# A helical minibinder against an Aquabacterium response regulator

The surface covered by the binder consisted of a helical face and a neighbouring loop on a response regulator from Aquabacterium, possibly a single domain of that protein. The structures and binding effects described here may be plausible, but all were computed and none was measured.

Target sequence: MSKHVLIIEDSGSFRMVVKVALERAGYEIIEAASADEACTLLDGRTIHVIVCDVNMPGMNGLDFVRHLRTTNYKFTPVVMLTTDSQIERKAEAADMGVRVWITKPFQPTYLIEAISKLCPL

Starting binder, 69 residues: MSEEEREEEKREFTEELFDLFEEDSESLSEEELEEKFEEIVKKLKEKGLDELIPVLKEFFNFIIRARRQ

The two are predicted to dock like this:
Amino acid sequence: MSKHVLIIEDSGSFRMVVKVALERAGYEIIEAASADEACTLLDGRTIHVIVCDVNMPGMNGLDFVRHLRTTNYKFTPVVMLTTDSQIERKAEAADMGVRVWITKPFQPTYLIEAISKLCPL
Amino acid sequence: MSEEEREEEKREFTEELFDLFEEDSESLSEEELEEKFEEIVKKLKEKGLDELIPVLKEFFNFIIRARRQ
């Protein structure tokens, strides 16, 4: 049974690289270029894990996670990607149940390992 | 080239990058990896896919640094 990962990242090139890495590891990928697009994908489809960039124009990743927790996906695990190590953002995310943070850039195997712990193949 | 064909080529070059680090084969030296990566960069420029170069370079450099550890 395949596992579905939603990637929310505004950089198309970065998103492509992450997508390829995860597909090579055996995951099925759903893409969104913005938090707004990602919200339209919360329509009852299967999503096992969400990989979400924190810093995005418009609705940021933390705003997205806050919304996520009001939907049928409220228990879906989230991995946050950030270039930022600010304690304030981590505390805010932790209050919303986010427990996995990965600083960009990262070795793809670290992302894959984190996802496999949340959503074993 | 259509947008779909451009995206497929970007995917293929990204796959080529990850193939450089495949652990089921003999290890390449750091110098050999750098040479092969520069070949990928050259091909990307020839195809007009320059927007992928900074992203692939960032990943390449990070992976190389991680292997030194």
């Amino acid at each position: 049974m395949s596992k579905h990962v939603l990637i929310i990242e505004d950089s198309g090139s970065f998103r492509m690289v992450v997508k390829v890495a995860l597909e090579r590891a055996g995951y099925e990928i759903i893409e969104a270029a913005s938090a707004d697009e990602a919200c339209t994908l919360l329509d009852g489809r299967t999503i096992h894990v969400i990989v979400c960039d924190v810093n995005m124009p418009g609705m940021n990743g933390l705003d997205f996670v806050r919304h996520l927790r009001t939907t049928n996906y409220k228990f879906t695990p989230v991995v946050m990607l950030t270039t930022d190590s600010q304690i304030e953002r981590k505390a805010e995310a932790a209050d919303m149940g986010v427990r996995v943070w990965i600083t960009k850039p990262f070795q793809p195997t670290y992302l894959i390992e984190a996802i496999s712990k949340l959503c074993p193949l | 080239m259509s947008e779909e064909e451009r995206e497929e080529e970007k995917r293929e070059f990204t796959e080529e990058l990850f193939d450089l680090f495949e652990e089921d084969s003999e290890s390449l030296s750091e110098e050999e990896l750098e040479e092969k990566f520069e070949e990928i960069v050259k091909k990307l420029k020839e195809k007009g896919l320059d927007e992928l170069i900074p992203v692939l370079k960032e990943f390449f450099n990070f992976i190389i640094r991680a292997r030194r550890q």

The target's helical face ran from Ser13 to Arg24, with Phe14, Met16, Val17 and Val20 forming a nonpolar patch and Lys19, Glu23 and Arg24 supplying charges. Beside it lay the loop of Pro105, Phe106 and Gln107, leading into Pro108. The binder met this surface with its first and third helices and a loop. Each step made one substitution in the parent, the best design up to that point, and was judged against it.

## The first helix and the target's helical face

The first step put phenylalanine in place of the binder's Thr14, and the predicted outcome was a large decline in binding. From the first helix, threonine had rested against the target's Val17 and Val20. The variant could not be placed reliably on the target, suggesting that an aromatic ring was too bulky here.

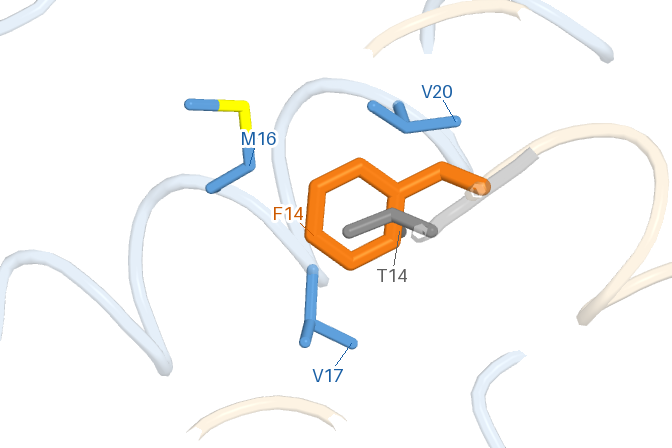
Phenylalanine (orange) in place of the binder's Thr14 (gray), with the target's Met16, Val17 and Val20 in blue. Throughout, dashed lines are the polar contacts of just the one model drawn; the discussion ignores those that don't recur across predictions.

Within the same helix, lysine in place of Arg11 left the predicted affinity essentially unaltered. Arginine had touched the target's Met16 and Val20 and formed a salt bridge with Glu23, despite the like charge of Lys19 nearby. Lysine lost only the Val20 contact, so a long, positive side chain seemed to be what mattered. The parent was retained.

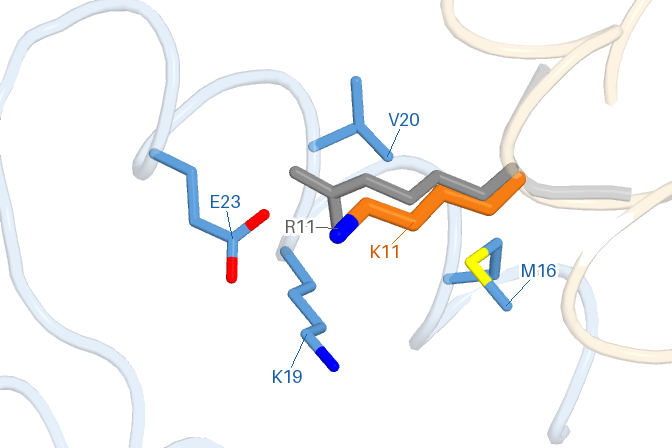
Lysine in place of Arg11, with the target's Met16, Lys19, Val20 and Glu23.

Methionine was next entered in place of Lys10, also in the first helix, and predicted affinity was maintained. Lysine had only grazed the target's Met16, whereas methionine lay against Ser13. This peripheral exchange brought no evident benefit and was not kept.

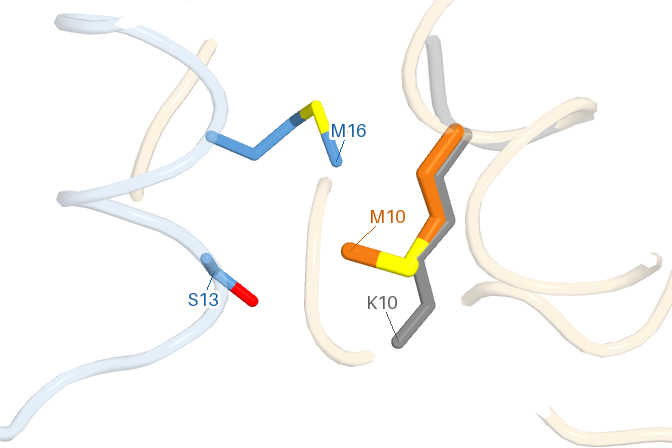
Methionine in place of Lys10, with the target's Ser13 and Met16.

Taken on its own, asparagine in place of Glu15 appeared to favour binding in the prediction. This first-helix glutamate had contacted the target's Val20 and formed a salt bridge with Arg24. Asparagine instead made hydrogen bonds to Arg24, including a backbone bond, and the binder's Lys10 settled against Met16. Since the binder's Asp19 and Glu22 already paired with Arg24, a neutral partner may have suited it better than another acid. This variant became the parent.

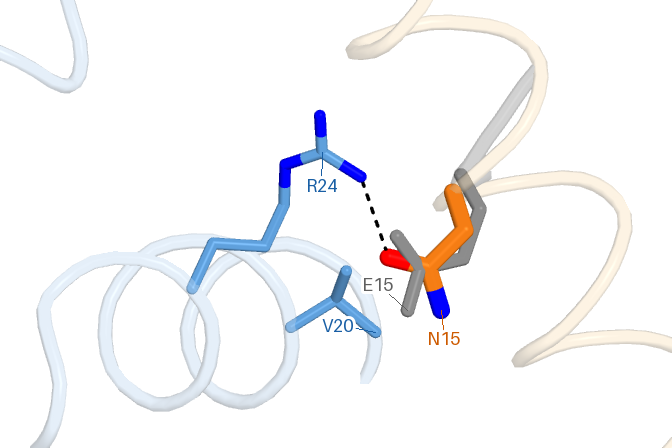
Asparagine in place of Glu15, with the target's Val20 and Arg24.

With methionine in place of Lys10 on this new parent, the modelled interaction was largely unaffected. Lysine's now firmer contact with the target's Met16 was again traded for one with Ser13. Neither arrangement seemed preferable, and lysine stayed.

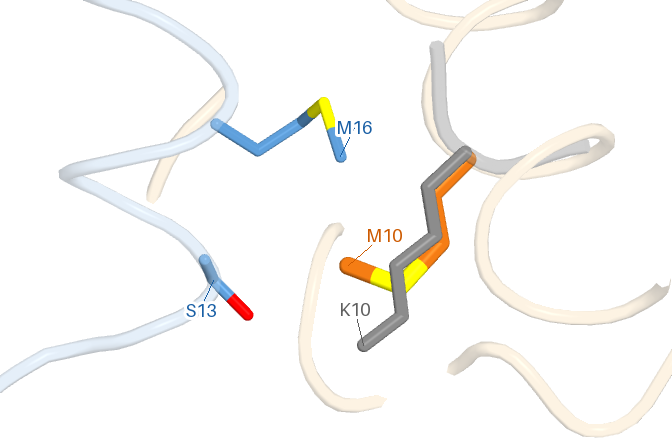
Methionine in place of Lys10 in the Asn15 parent, with the target's Ser13 and Met16.

## The loop, the second helix and the third helix

A change was then made to the binder's loop, methionine in place of Glu22, and the computed outcome was a steep decline. Glutamate had formed a salt bridge with the target's Arg24, which an uncharged side chain could not replace. No dependable binding arrangement emerged, implying that this charge pair helped to position the binder.

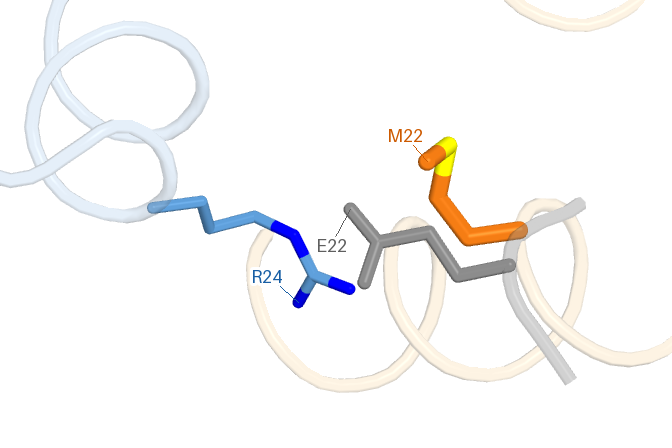
Methionine in place of Glu22, laid onto the parent's pose, with the target's Arg24.

Within the third helix, isoleucine in place of Val55 decreased the predicted affinity. Both residues sat against the target's Ser13, Phe14 and Val17, but the surroundings shifted. The target's Met16 exchanged the binder's Lys10 and Arg11 for Thr14 and Leu52, and the backbone hydrogen bond between the binder's Glu51 and the target's Ser13 disappeared. The extra carbon may have nudged an already snug fit, and valine was kept.

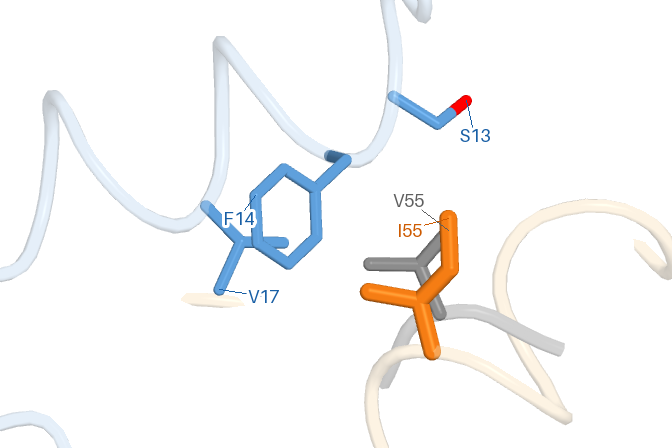
Isoleucine in place of Val55, with the target's Ser13, Phe14 and Val17.

Isoleucine was introduced in place of Leu33, in the second helix, and predicted affinity improved. Neither side chain made lasting contact with the target, so the contacts did not explain the gain, although an effect on the binder's internal packing was conceivable. Ile33 joined Asn15 in the parent.

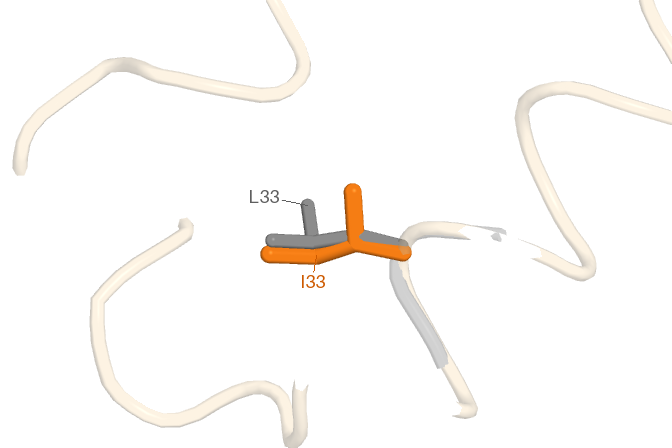
Isoleucine in place of Leu33, with no target residue close enough to be drawn.

By itself, arginine in place of Pro54 appeared neutral for modelled binding. Neither residue at this third-helix position steadily engaged the target. Nearby, the backbone hydrogen bond to the target's Ser13 passed from the binder's Glu51 to Leu52, and Glu58 lost contact with the target's Pro105. These rearrangements seemed of little net consequence, and the parent stood.

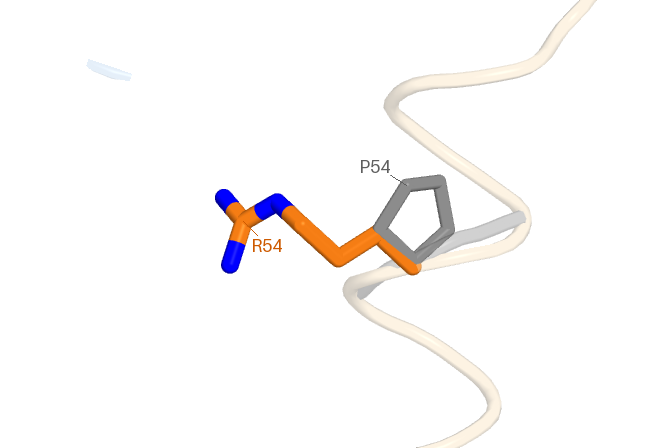
Arginine in place of Pro54, with no target residue close enough to be drawn.

## Along the first helix to the loop

With arginine in place of Glu7, the interaction was predicted to be strongly disfavoured. This glutamate, early in the first helix, had merely brushed the target's Met16, yet the variant had no well-defined position on the target. So slight a contact could not account for the loss. Reversing the charge near the binder's Lys10 and Arg11 may have introduced repulsion.

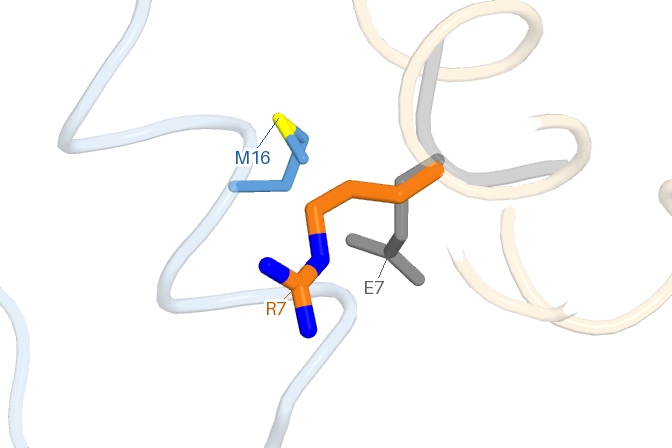
Arginine in place of Glu7, with the target's Met16.

The next change was serine in place of Thr14, and the expected outcome for binding was a large decline. Threonine had lain against the target's valines, and with serine the complex could not be modelled with confidence. Serine keeps the hydroxyl but lacks the methyl group, which suggested that this small nonpolar contribution mattered. Together with the phenylalanine result, it pointed to a narrow tolerance of size.

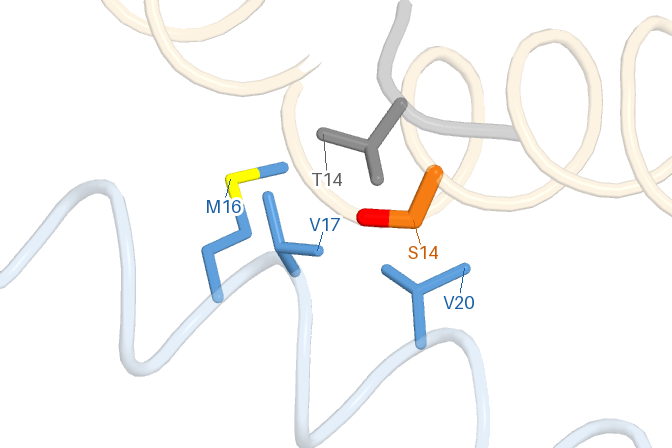
Serine in place of Thr14, with the target's Met16, Val17 and Val20.

Within the loop, aspartate in place of Glu22 did not appreciably alter the computed affinity. The shorter acid preserved the salt bridge with the target's Arg24. Set beside the methionine variant, this implied that charge counted for more than reach. Glutamate remained in the parent.

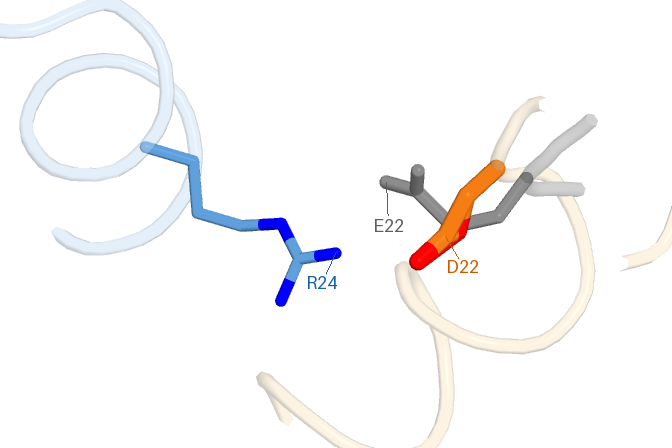
Aspartate in place of Glu22, with the target's Arg24.

## The nonpolar centre and its charged border

Tryptophan was placed at the binder's Phe59, and predicted affinity worsened greatly. From the third helix, phenylalanine had bridged the target's Phe14 and Val17 on one side and Phe106 and Pro108 on the other. Tryptophan kept these contacts and also reached Val18. The larger ring probably fitted the hollow poorly despite touching more of it, and the substitution was discarded.

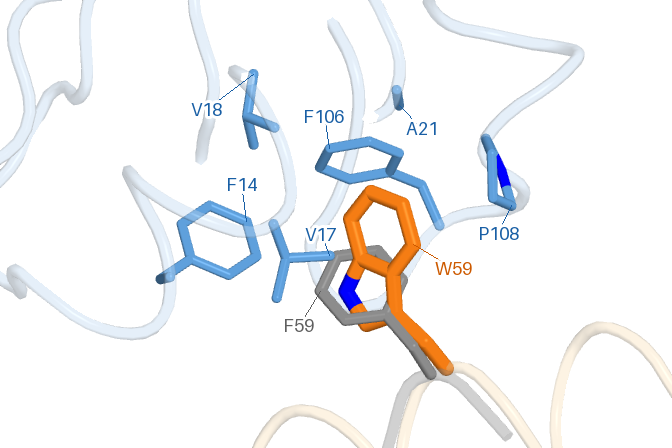
Tryptophan in place of Phe59, with the target's Phe14, Val17, Val18, Ala21, Phe106 and Pro108.

Considered alone, leucine in place of Arg11 appeared to disfavour predicted binding severely. Arginine had leaned on the target's Met16 and paired with Glu23, close to Lys19, whereas the leucine variant found no reliable placement. Given that lysine had been tolerated, the salt bridge was probably worth more than any relief from repulsion by Lys19.

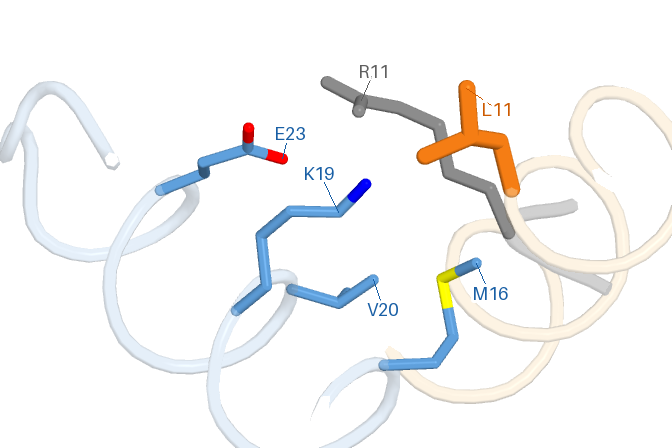
Leucine in place of Arg11, laid onto the parent's pose, with the target's Met16, Lys19, Val20 and Glu23.

With serine in place of Asn15, the interaction was expected to be about the same. Serine retained hydrogen bonding to the target's Arg24 and showed a backbone bond to it as well. Either small, neutral, polar residue thus seemed adequate, and asparagine was carried on.

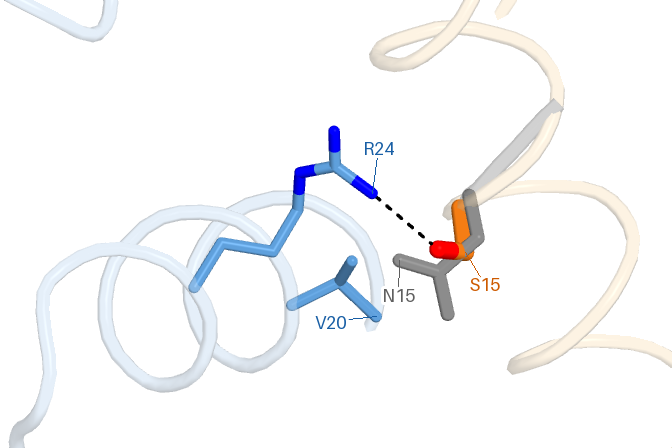
Serine in place of Asn15, with the target's Val20 and Arg24.

## The target's loop and the adjoining helical face

A change was made in the third helix, alanine in place of Phe62, and the predicted outcome was a large improvement. Phenylalanine had covered the target's Pro105, Phe106 and Gln107, while alanine gave up Pro105 and kept the others. Elsewhere, the binder's Arg11 gained contact with Val20, and Thr14 and Leu52 with Met16, as Glu51 and Leu52 released Ser13. Removing the ring may have let the binder seat itself better across the whole site. This variant became the parent.

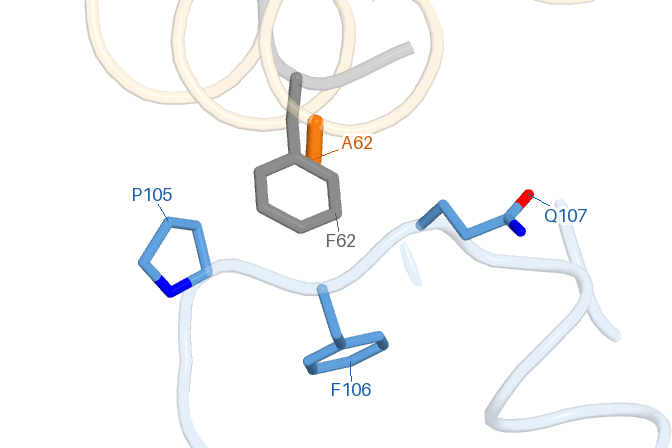
Alanine in place of Phe62, with the target's Pro105, Phe106 and Gln107.

Within the same helix, threonine in place of Ile63 left the modelled affinity much as it was. Isoleucine had rested on the target's Gln107 and Pro108, which threonine only skimmed. The binder's Ala62 also lost Gln107, while Leu56 gained the target's Val17, perhaps in compensation. Isoleucine was retained.

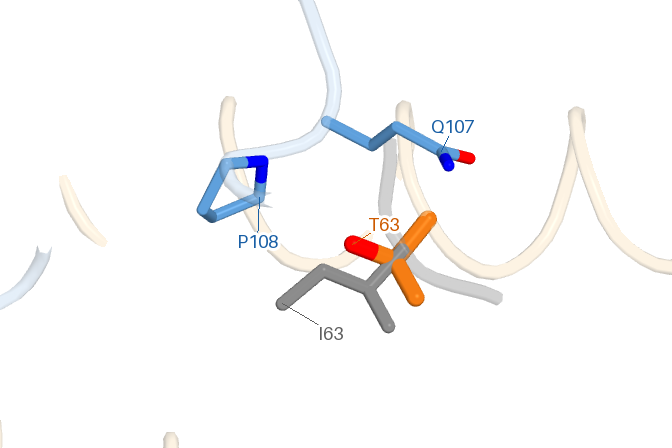
Threonine in place of Ile63, with the target's Gln107 and Pro108.

Leucine was entered in place of Thr14, and computed affinity worsened sharply. It touched the same target residues as threonine, Met16, Val17 and Val20. However, the binder's Phe18 lost Val17, Leu52 moved from Met16 to Ser13, and Glu51 regained its backbone hydrogen bond to Ser13. The longer side chain may have propped the helix away from the target, and threonine was kept.

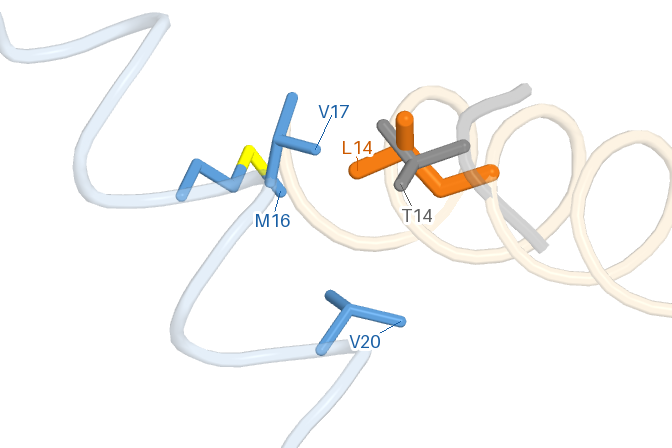
Leucine in place of Thr14, with the target's Met16, Val17 and Val20.

## What the target asks of a binder

The best design carried Asn15, Ile33 and Ala62. It was predicted to bind far better than the starting design, and its interface was modelled with confidence.

Final binder: MSEEEREEEKREFTNELFDLFEEDSESLSEEEIEEKFEEIVKKLKEKGLDELIPVLKEFFNAIIRARRQ

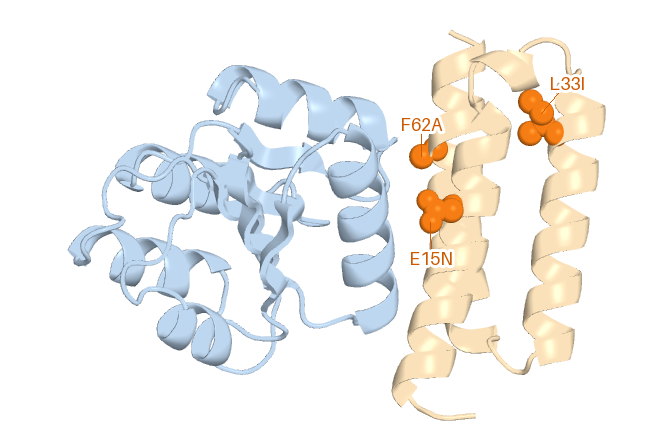
The whole final complex, with the target pale blue, the binder pale orange and the side chains that differ from the start as orange spheres.

The predictions favoured a closely fitted nonpolar centre, with the binder's Thr14, Phe18, Val55 and Phe59 gathered around the target's Val17. Threonine at 14 outperformed both smaller and larger residues, and valine at 55 and phenylalanine at 59 outperformed bulkier relatives. Phe18 made broad contact but was never varied. Opposite the target's loop, alanine was much preferred to phenylalanine at binder position 62, while position 63 tolerated isoleucine or threonine.

At the border, the predictions favoured arginine or lysine at binder position 11, facing the target's Glu23. The target's Arg24 was best served by an acid at 22 and a small, neutral hydrogen-bonding residue at 15, alongside the untested Asp19. Isoleucine at 33 helped for reasons the contacts did not reveal, and the substitutions tried at 10 and 54 mattered little. The changes to avoid, on these predictions, were added bulk in the centre, shrinking Thr14 to serine, nonpolar residues in place of the charges at 11 and 22, and arginine at 7.